# Minibinder interface with a Spiroplasma YlxR domain-containing protein

The target is a YlxR domain-containing protein from Spiroplasma.

Target sequence: MVNKQIILRKDVASNKMYPKQEMIRIVKNNEGQIFIDLSKKANGRGAYLKPDPQAVEKIKKTRALERCLKVKITPEIYDLILKEINDNWD

Starting binder sequence: MPESASERIRRYRRYIRLLRRWKRNTNPENRRQFIAMLERLLREDEEDDEDERQYIRDIAAVLRERRESSEIYRDFIRYVIRYAKRRIREEEAQ

Computed backbone of the complex, before any changes:
């Protein structure tokens, strides 16, 4: 029997469920550092986001990422997310 | 005869060009070619992450069963482009 379980996570922008492989994971680790977790295996509080620039604009306005990670998110972090989307996600 | 790092990079770049074309045009032939590419990745790639390998198998299964919407199809294409770009980065870091 082939494993049919796709691990789904909630997209913080839409609240819809998608495969984690199709999303960007943003992590706040135990030291309070916030970064894009490319491995999806880093320890800490994580949030998933569909790689859509419009979703980044939405979460900036709604502050959804801040609520999910329980931390203030700087403009620099949003810029890093946009750069990841533009460079590595068509 | 094993591919060199340069040959693998060229192959992944070619895959990215094809995937971009197939994202724009979703006809049945392009779907068949996309499935064939996924099967070659599973056979020939040295991807160690079983989660990634399993997702490639799952994509192929969905495509064979024709259960995807156009948006899901494009999301699959985007994932494989990201996969190929990551593999290129890994080869360039050697």

All structures and binding outcomes described here are computed predictions, not measurements.

## Helices 3 and 4 at the target's Ile6 and Gln21

Trial 1 makes the substitutions D58Y/Y79F, in the binder's helices 3 and 4 respectively. With these in place, predicted binding is stronger than for the starting design. Tyr58 rests against target Ile6 as the aspartate did, and Phe79 keeps the tyrosine's contact with target Gln21. Binder Arg82 also no longer sits near the like-charged target Lys40. An uncharged ring plausibly suits a hydrophobic isoleucine better than a carboxylate does, but this trial cannot separate the two substitutions. Both are carried forward.

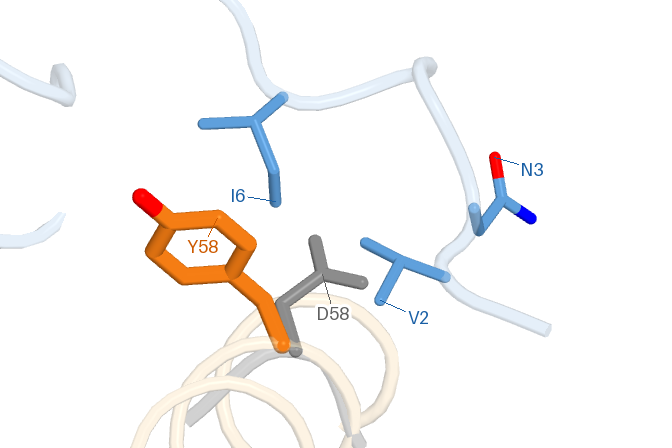
D58Y with target Val2, Asn3 and Ile6, showing the old side chain in gray, the new one in orange and the target's residues in blue. Each close-up shows one of several predicted models, with close polar atoms joined by dashes; the text goes by what most predictions agree on, which may be fewer bonds.

Trial 2 introduces Y55W in helix 3. Following this substitution, modelled binding is reduced relative to the best design so far. Binder Tyr55 lies against target Ile6, Pro19, Gln21 and Glu22 and hydrogen bonds to Glu22. Tryptophan keeps the other neighbours but loses Glu22 entirely. Farther away, binder Arg20 and Lys23 lose their bonds to target Asp90, and binder Asp49 its salt bridge to target Lys41. The larger ring may shift the whole binder, and Tyr55 stays.

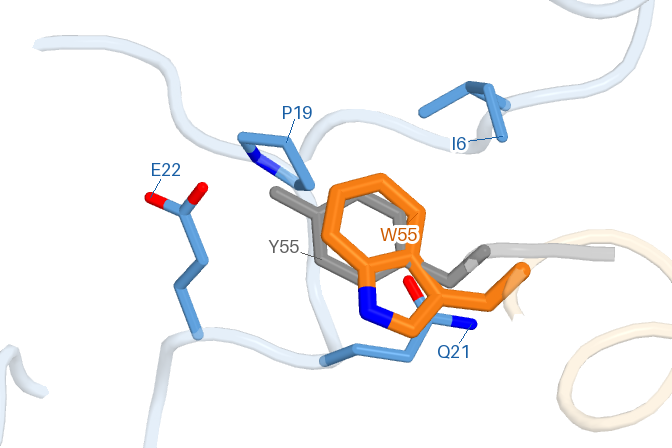
Y55W with target Ile6, Pro19, Gln21 and Glu22.

## Around the target's C-terminal Asp90

Trial 3 tests R78A in helix 4. Set against the best design so far, this variant is predicted to be a weaker binder. Binder Arg78 forms a salt bridge with target Asp52, hydrogen bonds to the backbone of target Pro51 and leans on target Asp90. Alanine makes no lasting contact. A long, positive side chain seems well matched to this acidic patch, which a methyl group cannot reach. Arg78 is retained.

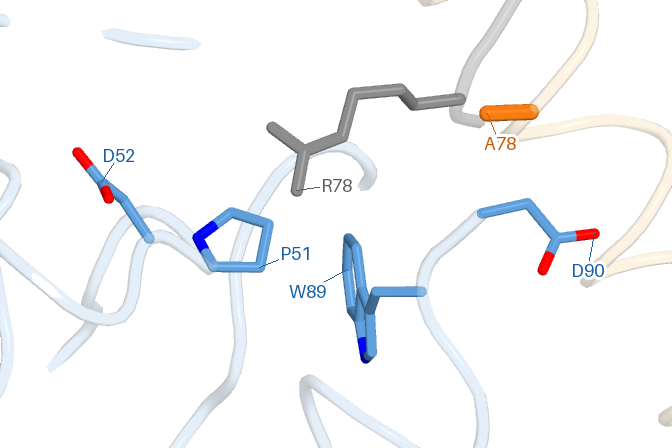
R78A with target Pro51, Asp52, Trp89 and Asp90.

Trial 4 places K23I in helix 1. All told, the variant is expected to bind more weakly than the best design so far. Binder Lys23 donates a hydrogen bond to the backbone of target Asp90, whereas isoleucine has no side-chain donor and finds no stable partner. Binder Ile81 also loses touch with target Asp90, and binder Asp75 with target Lys50. The lysine may therefore help hold the target's tail against helix 4, and it is kept.

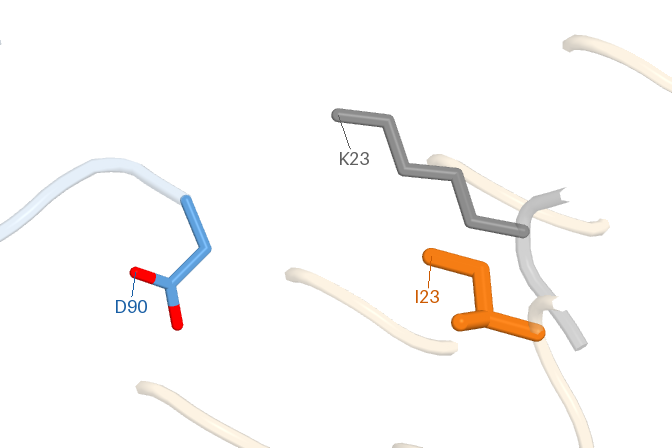
K23I with target Asp90.

Trial 5 combines F76D/R78Y in helix 4. Relative to the best design so far, the pair is predicted to be highly detrimental to binding. Beforehand, binder Phe76 only grazes target Glu22, while binder Arg78 engages target Pro51, Asp52 and Asp90. The variant cannot be placed reliably on the target, so its contacts are unknown. Losing the arginine's charge could be responsible, as could putting an aspartate near target Glu22 or disturbing the binder's own packing. Neither substitution is adopted.

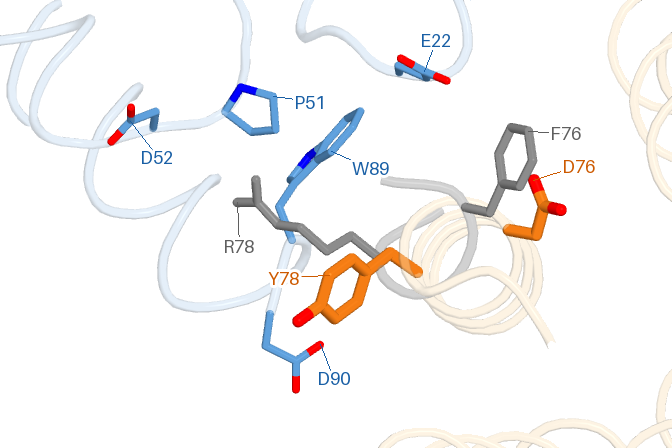
F76D/R78Y with target Glu22, Pro51, Asp52, Trp89 and Asp90.

## The loop after helix 1 and the side of helix 3

Trial 6 makes the loop substitution T26P. In predicted binding, it outperforms the best design so far. Neither threonine nor proline holds a contact with the target, and the only new interaction puts binder Arg82 back near the like-charged target Lys40, so the contacts do not explain the gain. Proline restricts the backbone and might steady the loop in a useful shape. T26P is carried forward.

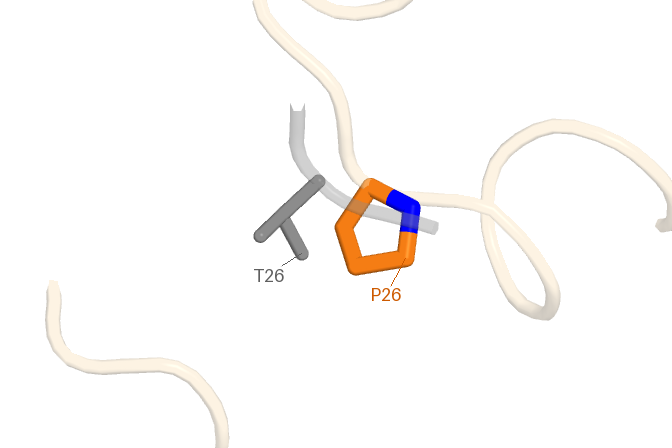
T26P, with no target residue near enough to be drawn.

Trial 7 tests R57V in helix 3. With valine in place, computed binding is about the same as for the best design so far. Binder Arg57 has no persistent partner on the target, and valine only brushes target Val2. The position appears too marginal for the change in size and charge to matter. Arg57 stays.

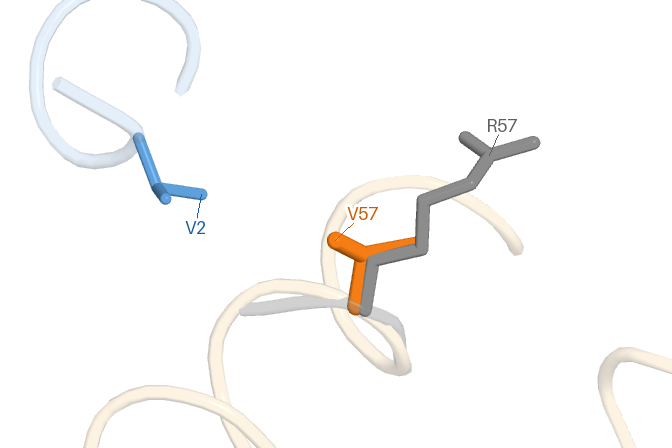
R57V with target Val2.

## The target-facing side of helix 4

Trial 8 introduces R82H in helix 4. Following this substitution, predicted binding is enhanced over the best design so far. Binder Arg82 lies against target Asn88 and Trp89 but brings its positive charge close to target Lys40. Histidine keeps the Trp89 contact, hydrogen bonds to the Asn88 backbone and removes that charge pairing. Binder Arg78 also settles against target Pro51 and Trp89, though nearer target Lys50. A compact, mostly neutral ring probably suits this site better, and R82H is carried forward.

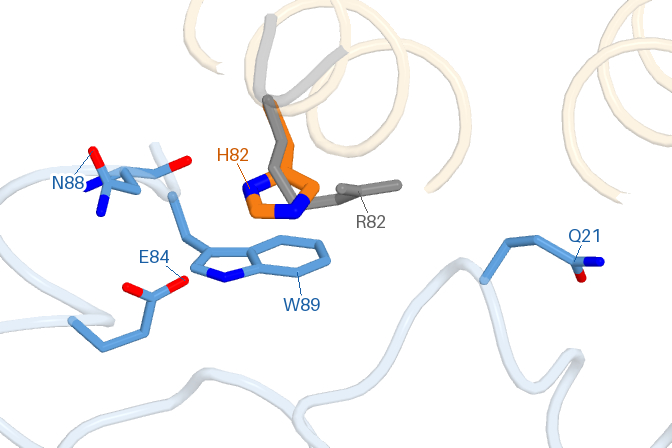
R82H with target Gln21, Glu84, Asn88 and Trp89.

Trial 9 pairs V62I/H82Y, in helices 3 and 4. Set against the best design so far, the variant is modelled as an equivalent binder. Neither residue at binder position 62 engages the target steadily. Tyr82 rests on target Asn88 and Trp89 without histidine's backbone hydrogen bond, and binder Arg78 loses contact with that tryptophan. Ring packing may matter more here than the hydrogen bond, although the paired change leaves this uncertain. Val62 and His82 remain.

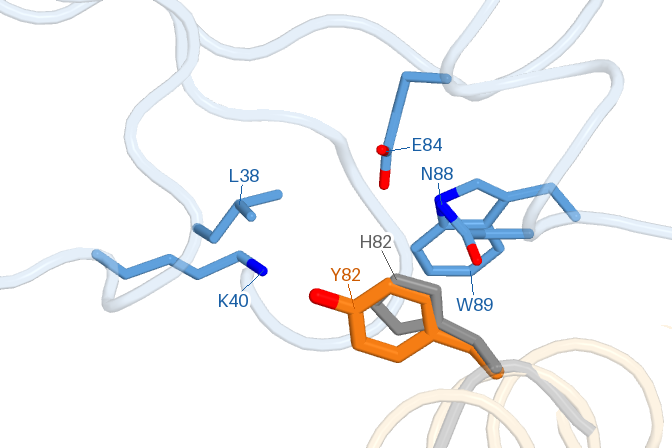
H82Y with target Leu38, Lys40, Glu84, Asn88 and Trp89.

Trial 10 reverses a charge in helix 4 with D75R. All told, the variant is predicted to bind no differently from the best design so far. Binder Asp75 forms a salt bridge with target Lys50 while sitting near the like-charged target Glu22. Arginine inverts the arrangement, pairing with Glu22 and lying near Lys50, and it also touches target Tyr18. Either charge meets both attraction and repulsion, which may explain the even trade. Asp75 is kept.

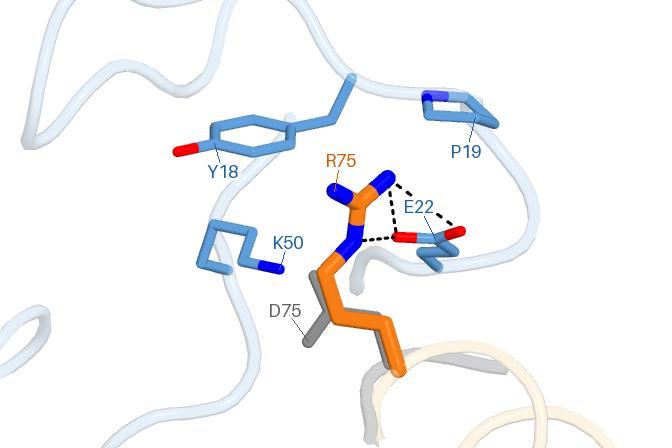
D75R with target Tyr18, Pro19, Glu22 and Lys50.

## Across helices 3 and 4 and the loop after helix 1

Trial 11 tests Y58V in helix 3. Relative to the best design so far, it is expected to be neutral for binding. Valine sits against target Ile6 just as tyrosine does, so an aromatic ring seems unnecessary. Together with trial 1, this suggests that the site mainly favors an uncharged side chain with some hydrophobic surface. Tyr58 stays.

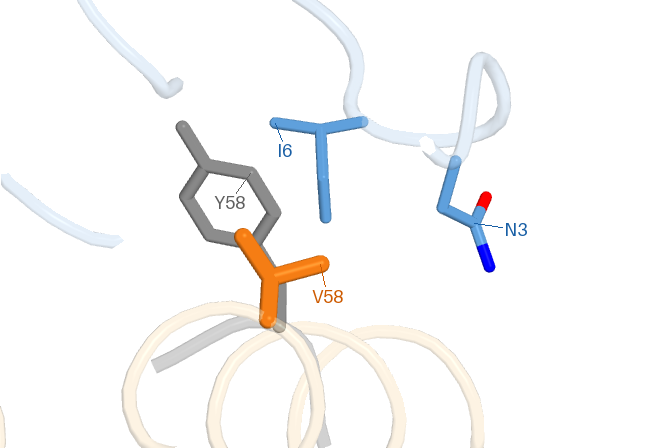
Y58V with target Asn3 and Ile6.

Trial 12 makes F79Y, restoring the starting residue in helix 4. Its predicted binding matches that of the best design so far. Both rings lie against target Gln21, while binder Arg78 trades its contact with target Trp89 for a hydrogen bond to the backbone of target Asp90. The hydroxyl seems to matter little. This points toward D58Y as the source of the gain in trial 1, although the surrounding design has since changed. Phe79 is retained.

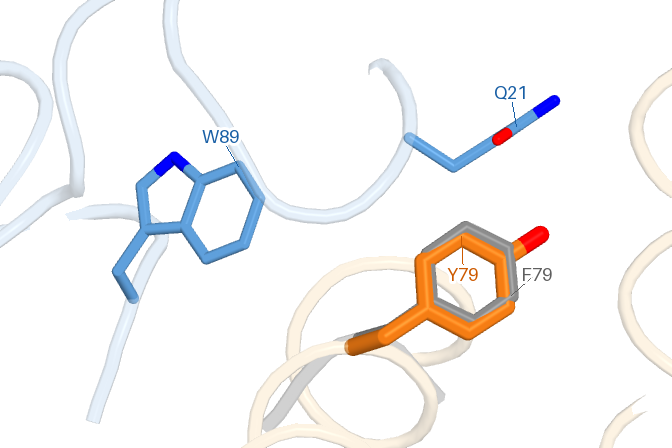
F79Y with target Gln21 and Trp89.

Trial 13 places Q54R in helix 3. With arginine there, modelled binding is about level with the best design so far. Binder Gln54 rests against target Lys4, whereas arginine lies against target Gln5, and binder Tyr58 gains a contact with target Asn3. The new charge forms no salt bridge, so the substitution appears simply to exchange similar contacts along the target's N-terminal segment. Gln54 stays.

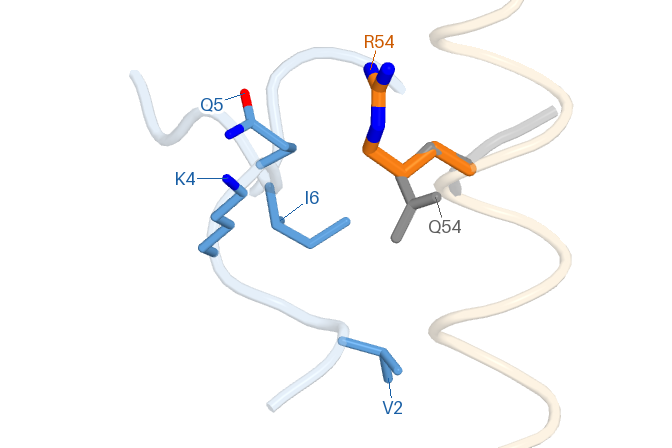
Q54R with target Val2, Lys4, Gln5 and Ile6.

Trial 14 introduces K85M in helix 4. Following this substitution, computed binding is essentially unaltered from the best design so far. Binder Lys85 hydrogen bonds to the backbone of target Asp87, lies along target Asn88 and forms a salt bridge with target Asp90. Methionine keeps only the Asn88 contact. Meanwhile, binder Lys23 gains a salt bridge to Asp90, binder Arg20 switches to that residue's backbone, and binder Ile81 reaches target Trp89. These adjustments may offset the loss. Lys85 is kept.

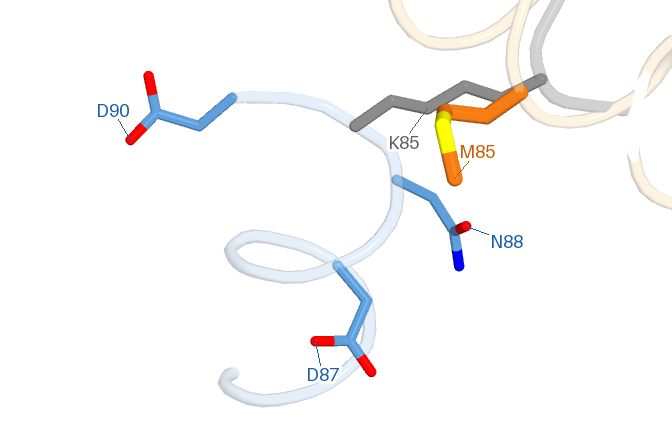
K85M with target Asp87, Asn88 and Asp90.

Trial 15 applies Y55W in helix 3 to a design that now carries Pro26 and His82. Set against the best design so far, the variant is a weaker binder in the prediction. This time tryptophan touches all of tyrosine's target neighbours, Ile6, Pro19, Gln21 and Glu22, but it still lacks the hydrogen bond to Glu22. Binder Arg78 also loses its packing against target Pro51 and Trp89. The missing hydrogen bond is common to both tryptophan trials and is a plausible cause, though added bulk may contribute. Tyr55 remains.

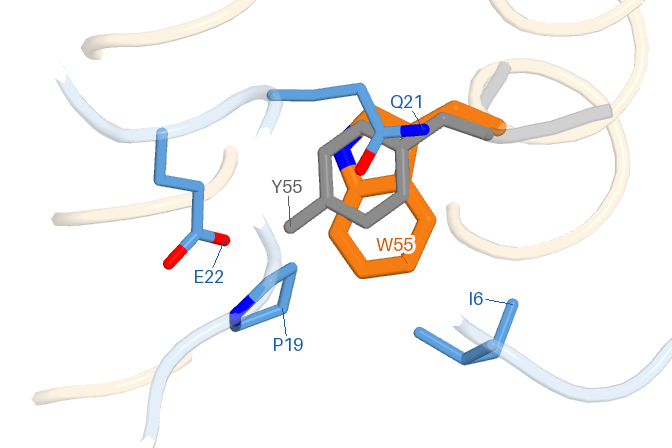
Y55W beside target Ile6, Pro19, Gln21 and Glu22.

Trial 16 combines N27S/V80N, in the loop after helix 1 and in helix 4. Overall, the variant is expected to bind no differently from the best design so far. Neither position keeps a contact with the target before or after, and the only addition is binder Asp75 resting against target Glu22. Their lack of direct involvement probably explains why the pair is tolerated. Neither substitution is carried forward.

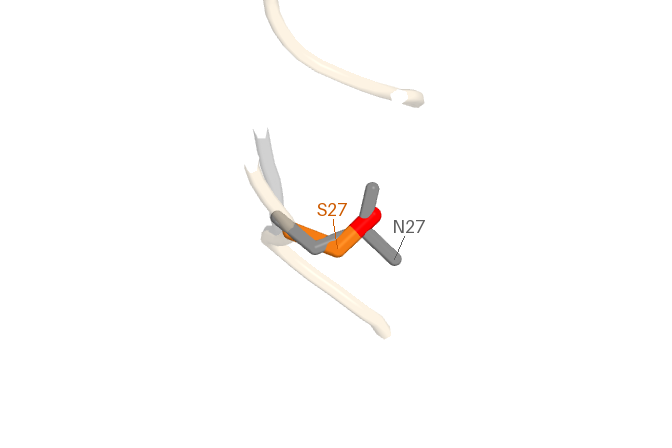
N27S, with no target residue near enough to be drawn.

Trial 17 tests E52N in helix 3. Relative to the best design so far, it is predicted to be neutral for binding. Binder Glu52 makes only glancing contact with target Gln21, and asparagine does the same. Neither the charge nor the extra length of glutamate appears to contribute much. Glu52 stays.

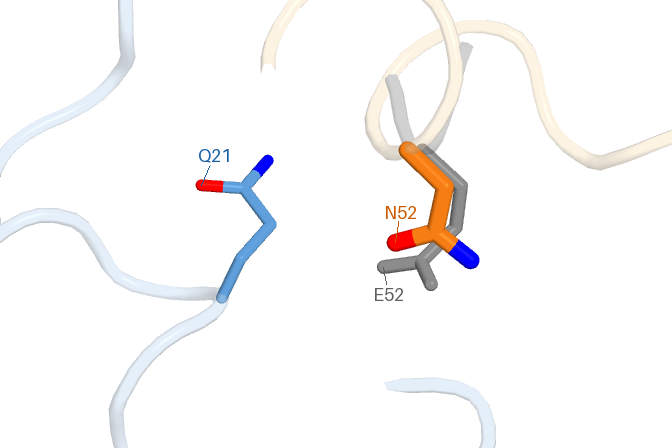
E52N with target Gln21.

## The interface as a whole

The best design overall comes from trial 8 and carries T26P/D58Y/Y79F/R82H. Its predicted binding is far better than that of the starting design, and its interface is modelled with confidence.

Final binder sequence: MPESASERIRRYRRYIRLLRRWKRNPNPENRRQFIAMLERLLREDEEDDEDERQYIRYIAAVLRERRESSEIYRDFIRFVIHYAKRRIREEEAQ

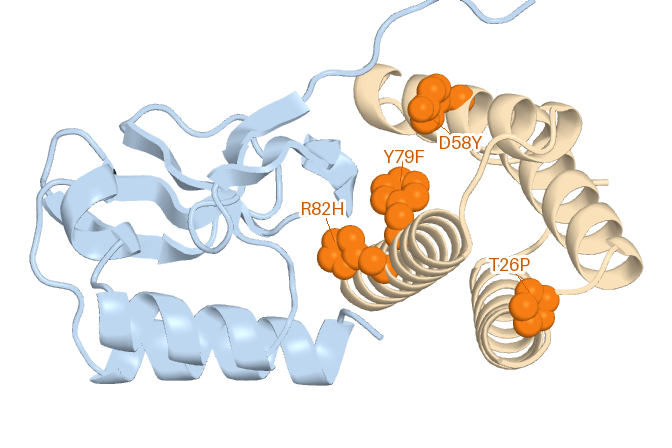
The whole final complex, with the target in pale blue, the binder in pale orange and the side chains that differ from the start as orange spheres.

The predictions favor a binder that holds two regions of this target. At the patch formed by target Ile6, Pro19, Gln21 and Glu22, they favor tyrosine at binder position 55, where it both packs and hydrogen bonds. Beside it, an uncharged residue such as tyrosine or valine suits position 58, and either phenylalanine or tyrosine suits position 79. Binder Asp49 and Asp51 form salt bridges with target Lys41 and Lys20, though no trial tests them directly.

Around the target's acidic C-terminal end and Asp52, the predictions favor long, positive hydrogen bond donors, with arginine at binder position 78 and lysine at 23. Position 82 lies near target Lys40 and fares better with histidine than arginine, with tyrosine apparently tolerated too. Proline is favored at binder loop position 26 despite making no steady contact, while the substitutions tried at binder positions 52, 54, 57, 75 and 85 change little.

The changes to avoid in the binder, by these predictions, are tryptophan at 55, isoleucine at 23, alanine at 78, probably aspartate at 58, and above all the F76D/R78Y combination.